# A nanobody against a Bosea N-acetyltransferase domain

The nanobody covers a surface built from a helix with hydrophobic side chains and an aspartate, neighbouring strands that mix nonpolar residues with an arginine, and a polar, glutamate-rich loop. The target is an N-acetyltransferase domain-containing protein from unclassified Bosea.

Target sequence: MEDIFEAVRVTSQQAQAAYALMAMANPGLSISDWATYLRRYEKETGQERGLIALYDRRRCIHGIFAYEVAQPLSREATLNVSELASVRLPGTVLIDALMRFANTLAGDLNLPAIALELEPSAVWAQDQVAMEQRGFALERVRMRGRTW

Starting nanobody: QVQLQESGGGLVQAGGSLRLSCAASGHTSSTKTMGWFRQAPGKEREFVGAIRVRVGLTSYADSVKDRFTISRDNAKNTVYLEMNNLKPEDTAVYYCAAREGSSLDLSRLEEYDYWGQGTQVTVSS

A model of the two together, with the target as the first chain:
Amino acid sequence: MEDIFEAVRVTSQQAQAAYALMAMANPGLSISDWATYLRRYEKETGQERGLIALYDRRRCIHGIFAYEVAQPLSREATLNVSELASVRLPGTVLIDALMRFANTLAGDLNLPAIALELEPSAVWAQDQVAMEQRGFALERVRMRGRTW
Amino acid sequence: QVQLQESGGGLVQAGGSLRLSCAASGHTSSTKTMGWFRQAPGKEREFVGAIRVRVGLTSYADSVKDRFTISRDNAKNTVYLEMNNLKPEDTAVYYCAAREGSSLDLSRLEEYDYWGQGTQVTVSS
Repeated sequence: MEDIFEAVRVTSQQAQAAYALMAMANPGLSISDWATYLRRYEKETGQERGLIALYDRRRCIHGIFAYEVAQPLSREATLNVSELASVRLPGTVLIDALMRFANTLAGDLNLPAIALELEPSAVWAQDQVAMEQRGFALERVRMRGRTW
Repeated sequence: QVQLQESGGGLVQAGGSLRLSCAASGHTSSTKTMGWFRQAPGKEREFVGAIRVRVGLTSYADSVKDRFTISRDNAKNTVYLEMNNLKPEDTAVYYCAAREGSSLDLSRLEEYDYWGQGTQVTVSS
């Protein structure tokens, strides 16, 4: 077994442990705002949405991701997986763990497709051949701007 | 081809706790979900909660959501139902169930393929 990471649902029990990584990735995020987000997520989320953390063997969190079942307008039903926070790791170790979770869950939910929304990183975003070998193609680019 | 054996039931006073176990045996590699249901006398069997055993994700009925916790030990093919702050209305026979099929909704008892024999939980006032 080569599972370096375990995927665990993030609930209020994991709120404090997950906050450190969330705060690093989101400067200015208070523990109170994070706790409120988790409560809303737990209240409003059935089987179709959730937050997960990838833990290593030492119980350190390396990534926090949201998943959501979606029915895009012109595409098949999809498990959307969005990065909320992650640490940089060499190679594809984190993405491989994420993909094992996502593929298993998509199968459990009878979803034929997975979409990943990840932070632009040198390893993930710039290694197009590795992503294509995993069966992914770039679908869209999300751009953020300020209102005028 | 999956056999399920519940254990851990018994008599407990209101406010108390119990932990139920469900050991799965046989051809368990195809099991995707294990669930807990309960049936009080004169009532229909109702959903308590379930776990997607391959990913560890849980779902609960609203009536037990803050009091009951489901966990798993995949090495032992066992799931647990930890029941806290028990109330007289929790009195029921508790059943473990397993399903092999994919499903978004884990609460539909007719979609579970295998069932245990049940364990009695009685909560006294």

All complexes here are modelled, and the binding outcomes drawn from them are predictions rather than measurements. Numbering runs sequentially along each chain, without an antibody scheme, and residues belong to the binder unless marked as the target's.

## Variant 1: Arg52→Phe, Ser103→Pro

Arg52 in CDR2 hydrogen-bonds to target Gln47 and rests against target Leu109. Ser103 in CDR3 shares a backbone hydrogen bond with target Asp108. Arg52→Phe with Ser103→Pro — predicted call: worse.

The variant finds no reliable placement. Proline restricts the backbone and lacks an amide hydrogen, so it may disrupt the CDR3 bond, though the two mutations are not separated. The starting sequence remains the working design.

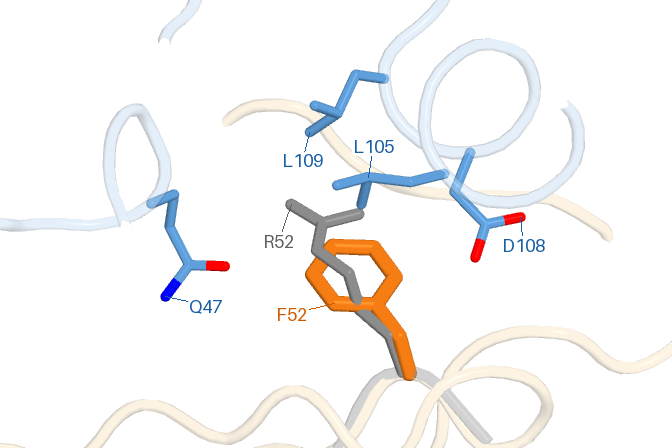
Arg52→Phe laid onto the earlier pose near target Gln47, Leu105, Asp108 and Leu109, with the old side chain gray, the new one orange and target residues blue. Throughout, dashed lines are the polar contacts of just the one model drawn; only those that persist from model to model count as bonds in the text.

## Variant 2: Thr31→Ile, Ser102→Gly, Glu111→Gly

Ser102 in CDR3 hydrogen-bonds to the backbone of target Gly107 and contacts target Asp108 and Asn110. Thr31 in CDR1 and Glu111 in CDR3 have no steady contact. Predicted verdict on the three mutations: neutral.

Gly102 only grazes the target. Arg52 gains a hydrogen bond to the target Asp108 backbone, and the Thr58 backbone gains one to target Gln47. Leu104 trades target Glu48 for target Val69, while Leu57 leaves target Phe101. These shifts may offset each other, and the mutations are not kept.

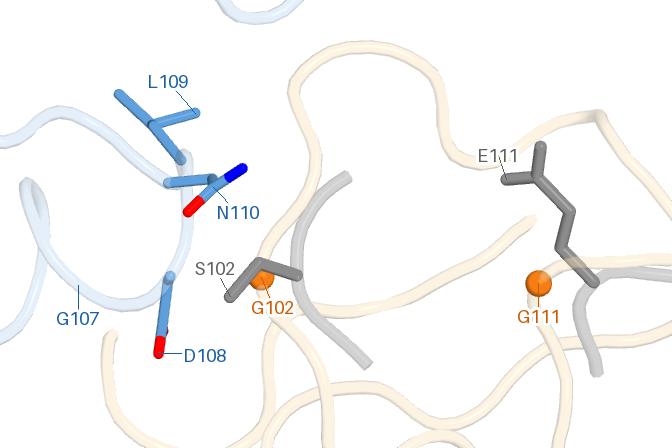
Ser102→Gly and Glu111→Gly, with target Gly107 through Asn110.

## Variant 3: Val55→Ile, Ser102→Ile, Ser103→Ala

Val55 in CDR2 sits against target Phe101, Thr104 and Leu105 on the helix, while both serines hydrogen-bond to the backbone near its end. Expected consequence of replacing all three: weakened binding.

No dependable complex emerges. The larger isoleucines may crowd the helix, but no single mutation can be blamed. The working design stands.

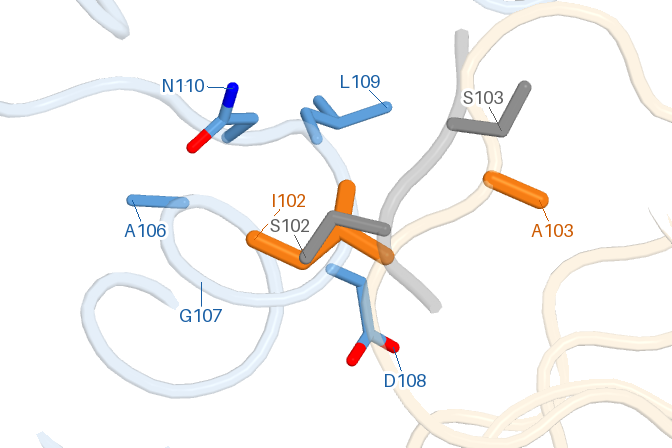
Ser102→Ile and Ser103→Ala laid onto the earlier pose, with target Ala106 through Asn110.

## Variant 4: Thr58→Ala, Arg99→Leu, Leu109→Pro

Thr58 in CDR2 brushes target Arg9 and Gln47. The binder's Arg99 and Leu109, both in CDR3, make no lasting contact. Computed against the working design, the outcome is positive for binding.

The Ala58 backbone hydrogen-bonds to target Arg9, and Ser102 exchanges packing against target Asp108 for a bond to its backbone. Leu99 and Pro109 stay off the interface and could act by shaping CDR3. The credit cannot be divided, and all three enter the working design.

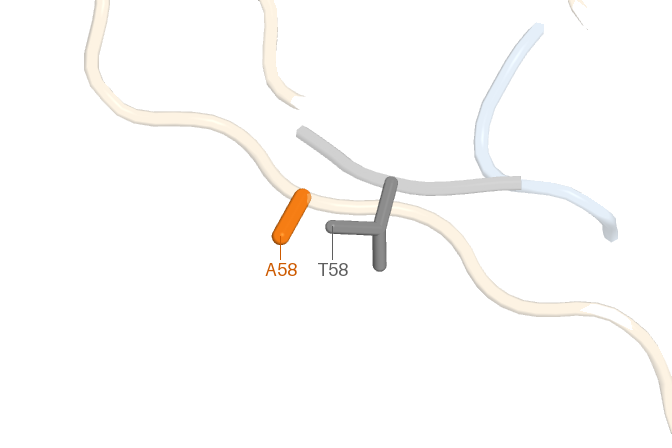
Thr58→Ala, with no target residue close enough to draw.

## Variant 5: Leu106→Trp, Ser107→Gly

In CDR3, Leu106 lightly touches target Gln47, and Ser107 has no steady partner. Leu106→Trp with Ser107→Gly — predicted call: far worse.

The binder cannot be placed with confidence. Tryptophan may be too large beside the target's polar loop, or glycine may loosen CDR3. Both are dropped.

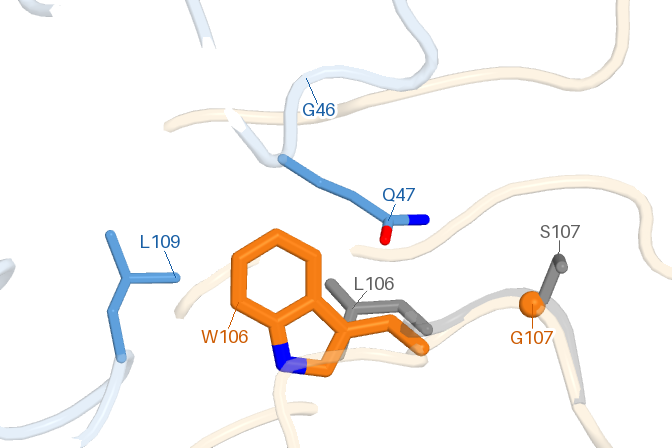
Leu106→Trp and Ser107→Gly laid onto the earlier pose, with target Gly46, Gln47 and Leu109.

## Variant 6: Arg52→Tyr, Ser59→Leu, Asp105→Leu

Arg52 now only skims target Leu105, Asp108 and Leu109. Ser59 in CDR2 grazes target Arg9 and Thr45, and Asp105 in CDR3 grazes target Gln47. Predicted verdict on this set: a large loss.

There is no trustworthy pose to inspect. Leucines near the target's polar loop may remove hydrogen-bonding options, though the tyrosine could also contribute. None is retained.

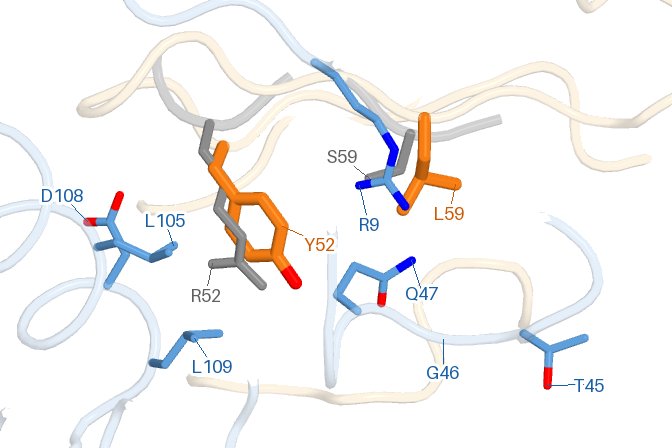
Arg52→Tyr and Ser59→Leu, with target residues including Arg9, Thr45, Gln47 and Leu109.

## Variant 7: Arg52→Phe, Ser102→Pro

Arg52 meets the helix lightly. Ser102 hydrogen-bonds to the target Asp108 backbone and lies against target Leu109 and Asn110. Expected consequence of the pair: greatly weakened binding.

The complex is left uncertain. Since a variant with glycine at 102 holds level, proline's rigidity is a likelier problem than the missing hydroxyl, and Phe52 may add to the cost. The working design is unchanged.

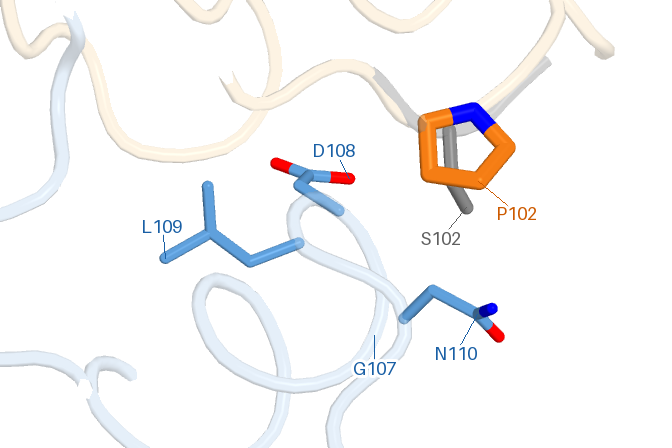
Ser102→Pro beside target Gly107 through Asn110.

## Variant 8: Arg52→Phe

Arg52, with its faint contacts to target Leu105, Asp108 and Leu109, is the only residue changed. Computed against the working design, Arg52→Phe is negative for binding.

The ring settles against all three and target Gln47. Lys32 gains a hydrogen bond to the target Gly107 backbone, Phe47 meets target Thr45, and Asp66 meets target Gln13. However, Val55 loses target Leu105, and Ser102 loses its bond to target Asp108. These contacts do not readily explain the decline, and the mutation is set aside.

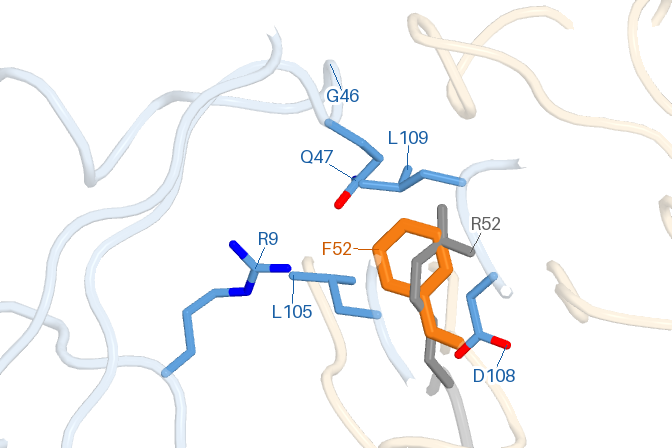
Arg52→Phe among target Arg9, Gly46, Gln47, Leu105, Asp108 and Leu109.

## Variant 9: Gly56→Gln, Ala58→Asp, Ser102→Leu

Gly56 in CDR2 just reaches target Ala7. The Ala58 backbone bonds to target Arg9, and Ser102 holds the end of the helix. The triple mutation — predicted call: far worse.

No convincing arrangement appears. The CDR2 turn may need glycine's flexibility, or leucine may not fit at 102, and an effect of Asp58 cannot be excluded. All are discarded.

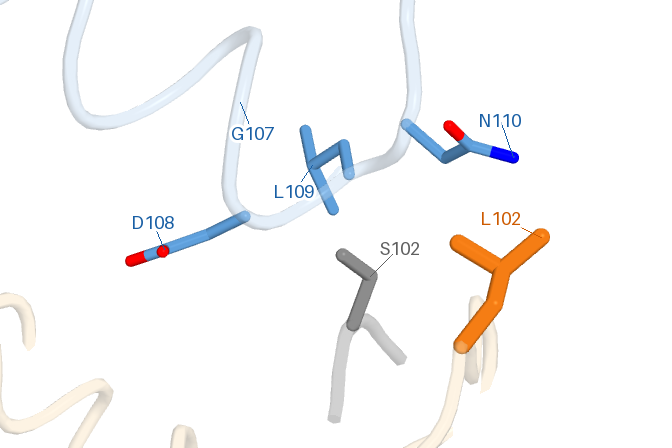
Ser102→Leu beside target Gly107 through Asn110.

## Variant 10: Arg54→Phe

Arg54 in CDR2 lies along target Thr104 and forms a salt bridge with target Asp108. Predicted verdict on Arg54→Phe: a large loss.

This mutation alone leaves the binder without a settled position. Phenylalanine offers bulk but cannot pair with a carboxylate, which suggests that the salt bridge anchors CDR2 to the helix. Arg54 stays.

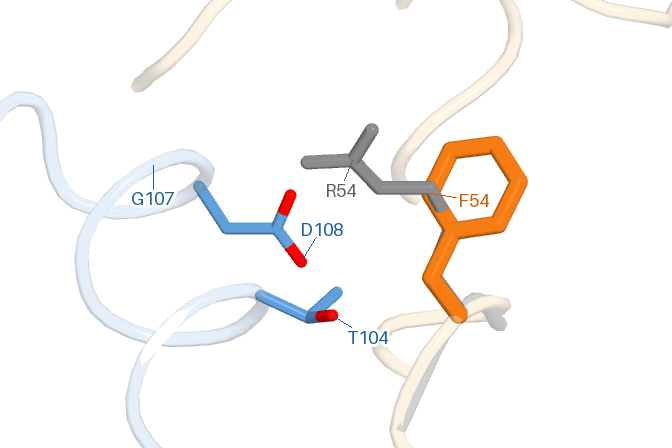
Arg54→Phe laid onto the earlier pose, with target Thr104, Gly107 and Asp108.

## Variant 11: Arg52→Asp, Arg54→Gly, Leu106→Asn

Arg54 supplies the salt bridge, while Arg52 skims the helix and Leu106 skims target Gln47. Expected consequence of changing all three: greatly weakened binding.

The model gives no reliable complex. Losing the bridge is a plausible cause, consistent with variant 10, and Asp52 may also repel target Asp108. Nothing carries forward.

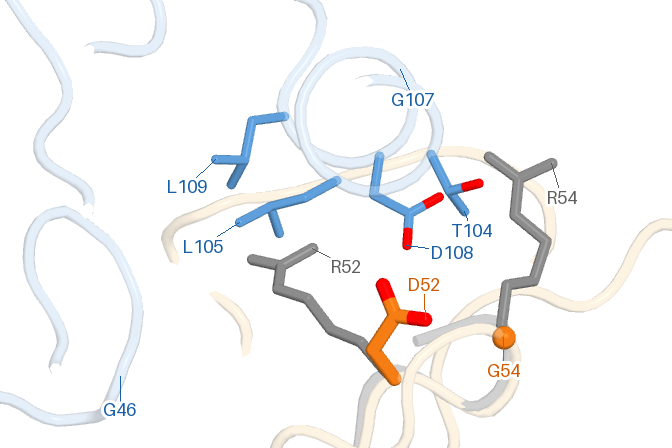
Arg52→Asp and Arg54→Gly laid onto the earlier pose, with target residues including Thr104, Leu105, Asp108 and Leu109.

## Variant 12: Arg54→His, Leu57→Thr

Arg54 pairs with target Asp108, and Leu57 in CDR2 nestles against target Arg9, Ile52 and Tyr67 on the strands. Computed against the working design, the pair is strongly negative for binding.

Placement is again doubtful. Histidine is shorter than arginine and mostly uncharged, while threonine offers less nonpolar surface than leucine. Either could account for the loss, and neither is kept.

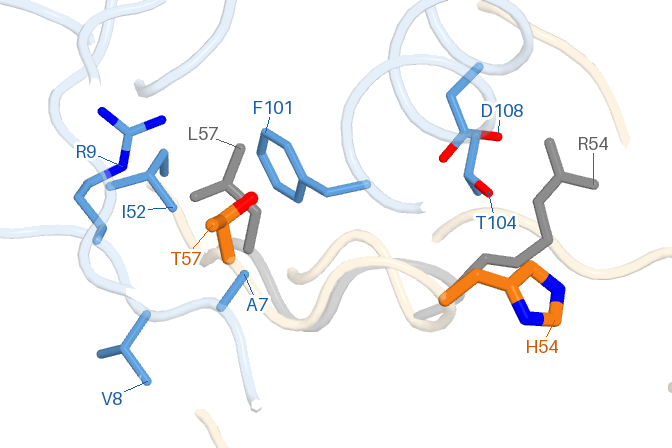
Arg54→His and Leu57→Thr laid onto the earlier pose, with target residues including Arg9, Ile52, Phe101, Thr104 and Asp108.

## Variant 13: Arg52→Phe, Ser103→Ala

Arg52 sits loosely by the helix, and Ser103 now makes only glancing contact with target Asp108 and Leu109. Arg52→Phe with Ser103→Ala — predicted call: worse.

No clear binding mode results. Phe52 alone is already unfavourable in this background, so alanine's share is uncertain. The working design remains variant 4.

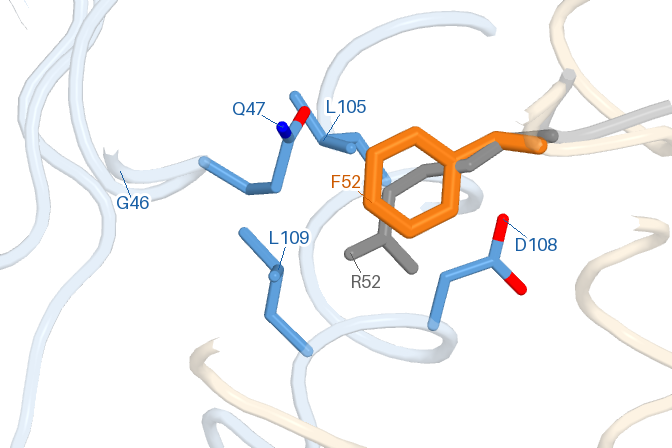
Arg52→Phe with target Gly46, Gln47, Leu105, Asp108 and Leu109.

## Variant 14: Arg52→Phe, Ala58→Thr

Arg52 grazes the helix, and Ala58, here returned to the starting threonine, bonds through its backbone to target Arg9. Predicted verdict on the pair: a gain.

Phe52 fits against target Gln47, Leu105, Asp108 and Leu109, and Thr58 keeps the backbone bond. As in variant 8, Lys32 and Phe47 gain contacts while Val55 and Ser102 lose some. This time Ser59 also hydrogen-bonds to target Arg9.

Only position 58 separates this sequence from variant 8, so threonine is preferred over alanine when Phe52 is present. Its branched side chain may steady the strand that carries Ser59. Both mutations join the working design.

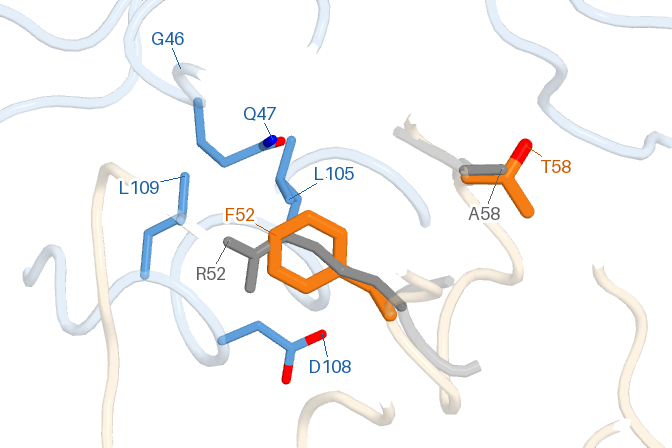
Arg52→Phe and Ala58→Thr, with target Gly46, Gln47, Leu105, Asp108 and Leu109.

## Variant 15: Leu99→Arg, Leu106→Phe

Leu99 has no steady target contact. Leu106 now shares a backbone hydrogen bond with target Thr45 and leans on target Gln47. Expected consequence of these mutations: greatly weakened binding.

The pose becomes unreliable. As in variant 5, an aromatic ring at 106 may crowd the target loop, though restoring Arg99 could also disturb CDR3. Both leucines stay.

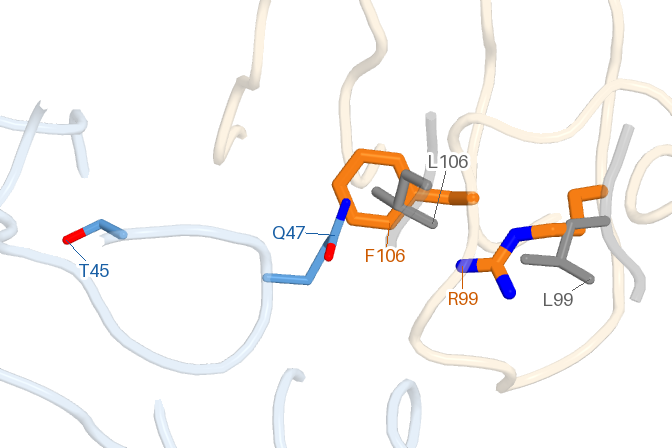
Leu106→Phe and Leu99→Arg, with target Thr45 and Gln47.

## Variant 16: Thr33→Val

Thr33 in CDR1 makes no persistent contact with the target. Computed against the working design, Thr33→Val is positive for binding.

Val33 makes none either, and Lys32 loses its hydrogen bond to the target Gly107 backbone, so the contacts do not explain the gain. Exchanging a hydroxyl for a methyl may improve packing within the nanobody. Val33 is carried forward.

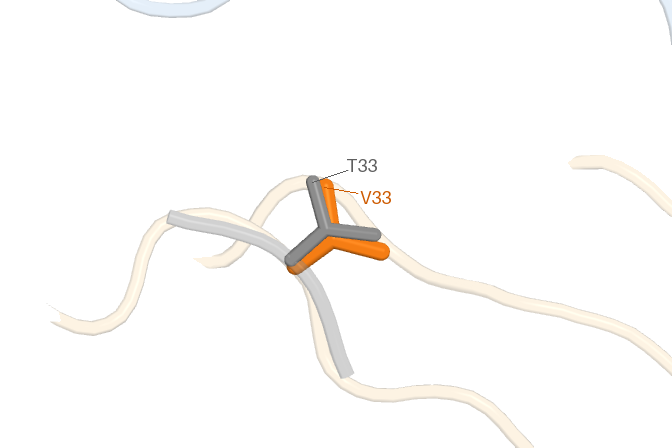
Thr33→Val, with no target residue near enough to draw.

## Variant 17: Thr31→Ile, Phe52→Arg, Glu100→Val

Phe52 spans target Gln47, Leu105, Asp108 and Leu109. Thr31 in CDR1 and Glu100 in CDR3 lack steady contacts. The three mutations — predicted call: worse.

Arg52 contacts and hydrogen-bonds to target Gln47 but gives up the helix, while Ile31 and Val100 remain off the interface. Leu57 regains target Phe101, and Ser102 regains its bond to target Asp108. Ser59 loses its bond to target Arg9, Leu106 its backbone bond with target Thr45, and Asp66 its packing against target Gln13. Removing the ring is the likeliest cause, although it is not isolated. None is kept.

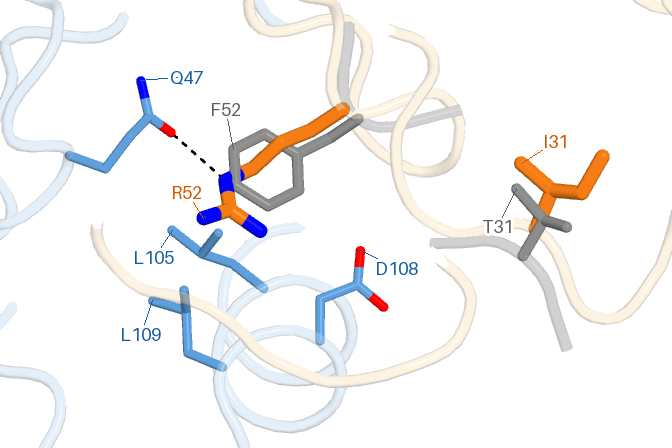
Phe52→Arg and Thr31→Ile, with target Gln47, Leu105, Asp108 and Leu109.

## The resulting design

The best design overall is variant 16: QVQLQESGGGLVQAGGSLRLSCAASGHTSSTKVMGWFRQAPGKEREFVGAIFVRVGLTSYADSVKDRFTISRDNAKNTVYLEMNNLKPEDTAVYYCAALEGSSLDLSRPEEYDYWGQGTQVTVSS

It differs from the start by Thr33→Val, Arg52→Phe, Arg99→Leu and Leu109→Pro. Its predicted binding is far better than the starting nanobody's, and its interface is modelled with moderate confidence.

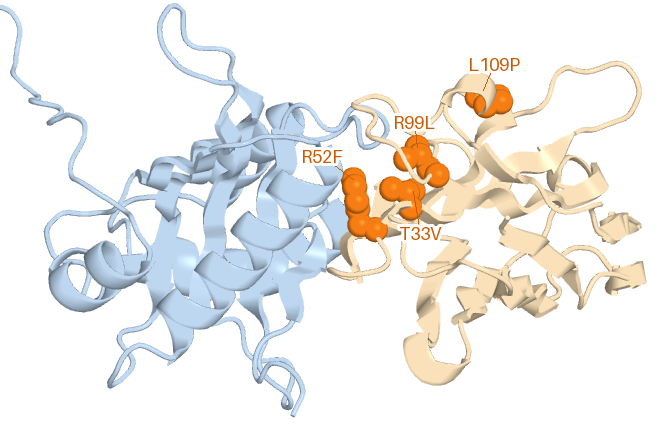
The whole final complex, with the target pale blue, the binder pale orange and side chains that differ from the start as orange spheres.

## What this target wants from a binder

The predictions favour a CDR2 that joins the target's helix to its strands. Arg54 provides a long, positive side chain for target Asp108. Val55 and Leu57 provide nonpolar surface, the first for target Phe101 and the second for target Arg9, Ile52 and Tyr67. Phenylalanine at 52 spans helix and loop, and is favoured with Thr58 but not with Ala58.

Along the target's polar loop, the modelled interface relies on hydrogen bonds and charge. Ser59 bonds to target Glu44 and Gln47 as well as target Arg9, and the backbones of Leu104 and Leu106 pair with target Gln47 and Thr45. The framework adds contacts that no mutation tests: Phe47 with target Thr45, Tyr60 and Lys65 with target Glu44, and Asp66 with target Gln13. Away from the interface, the predictions favour Val33, while Leu99 and Pro109 are supported only as part of a group.

The clearest thing to avoid is replacing Arg54. On the weaker evidence of combined mutations, the predictions also favour keeping position 102 small, retaining Gly56, Ser59 and the leucines at 57 and 106, and avoiding proline at 102 or 103.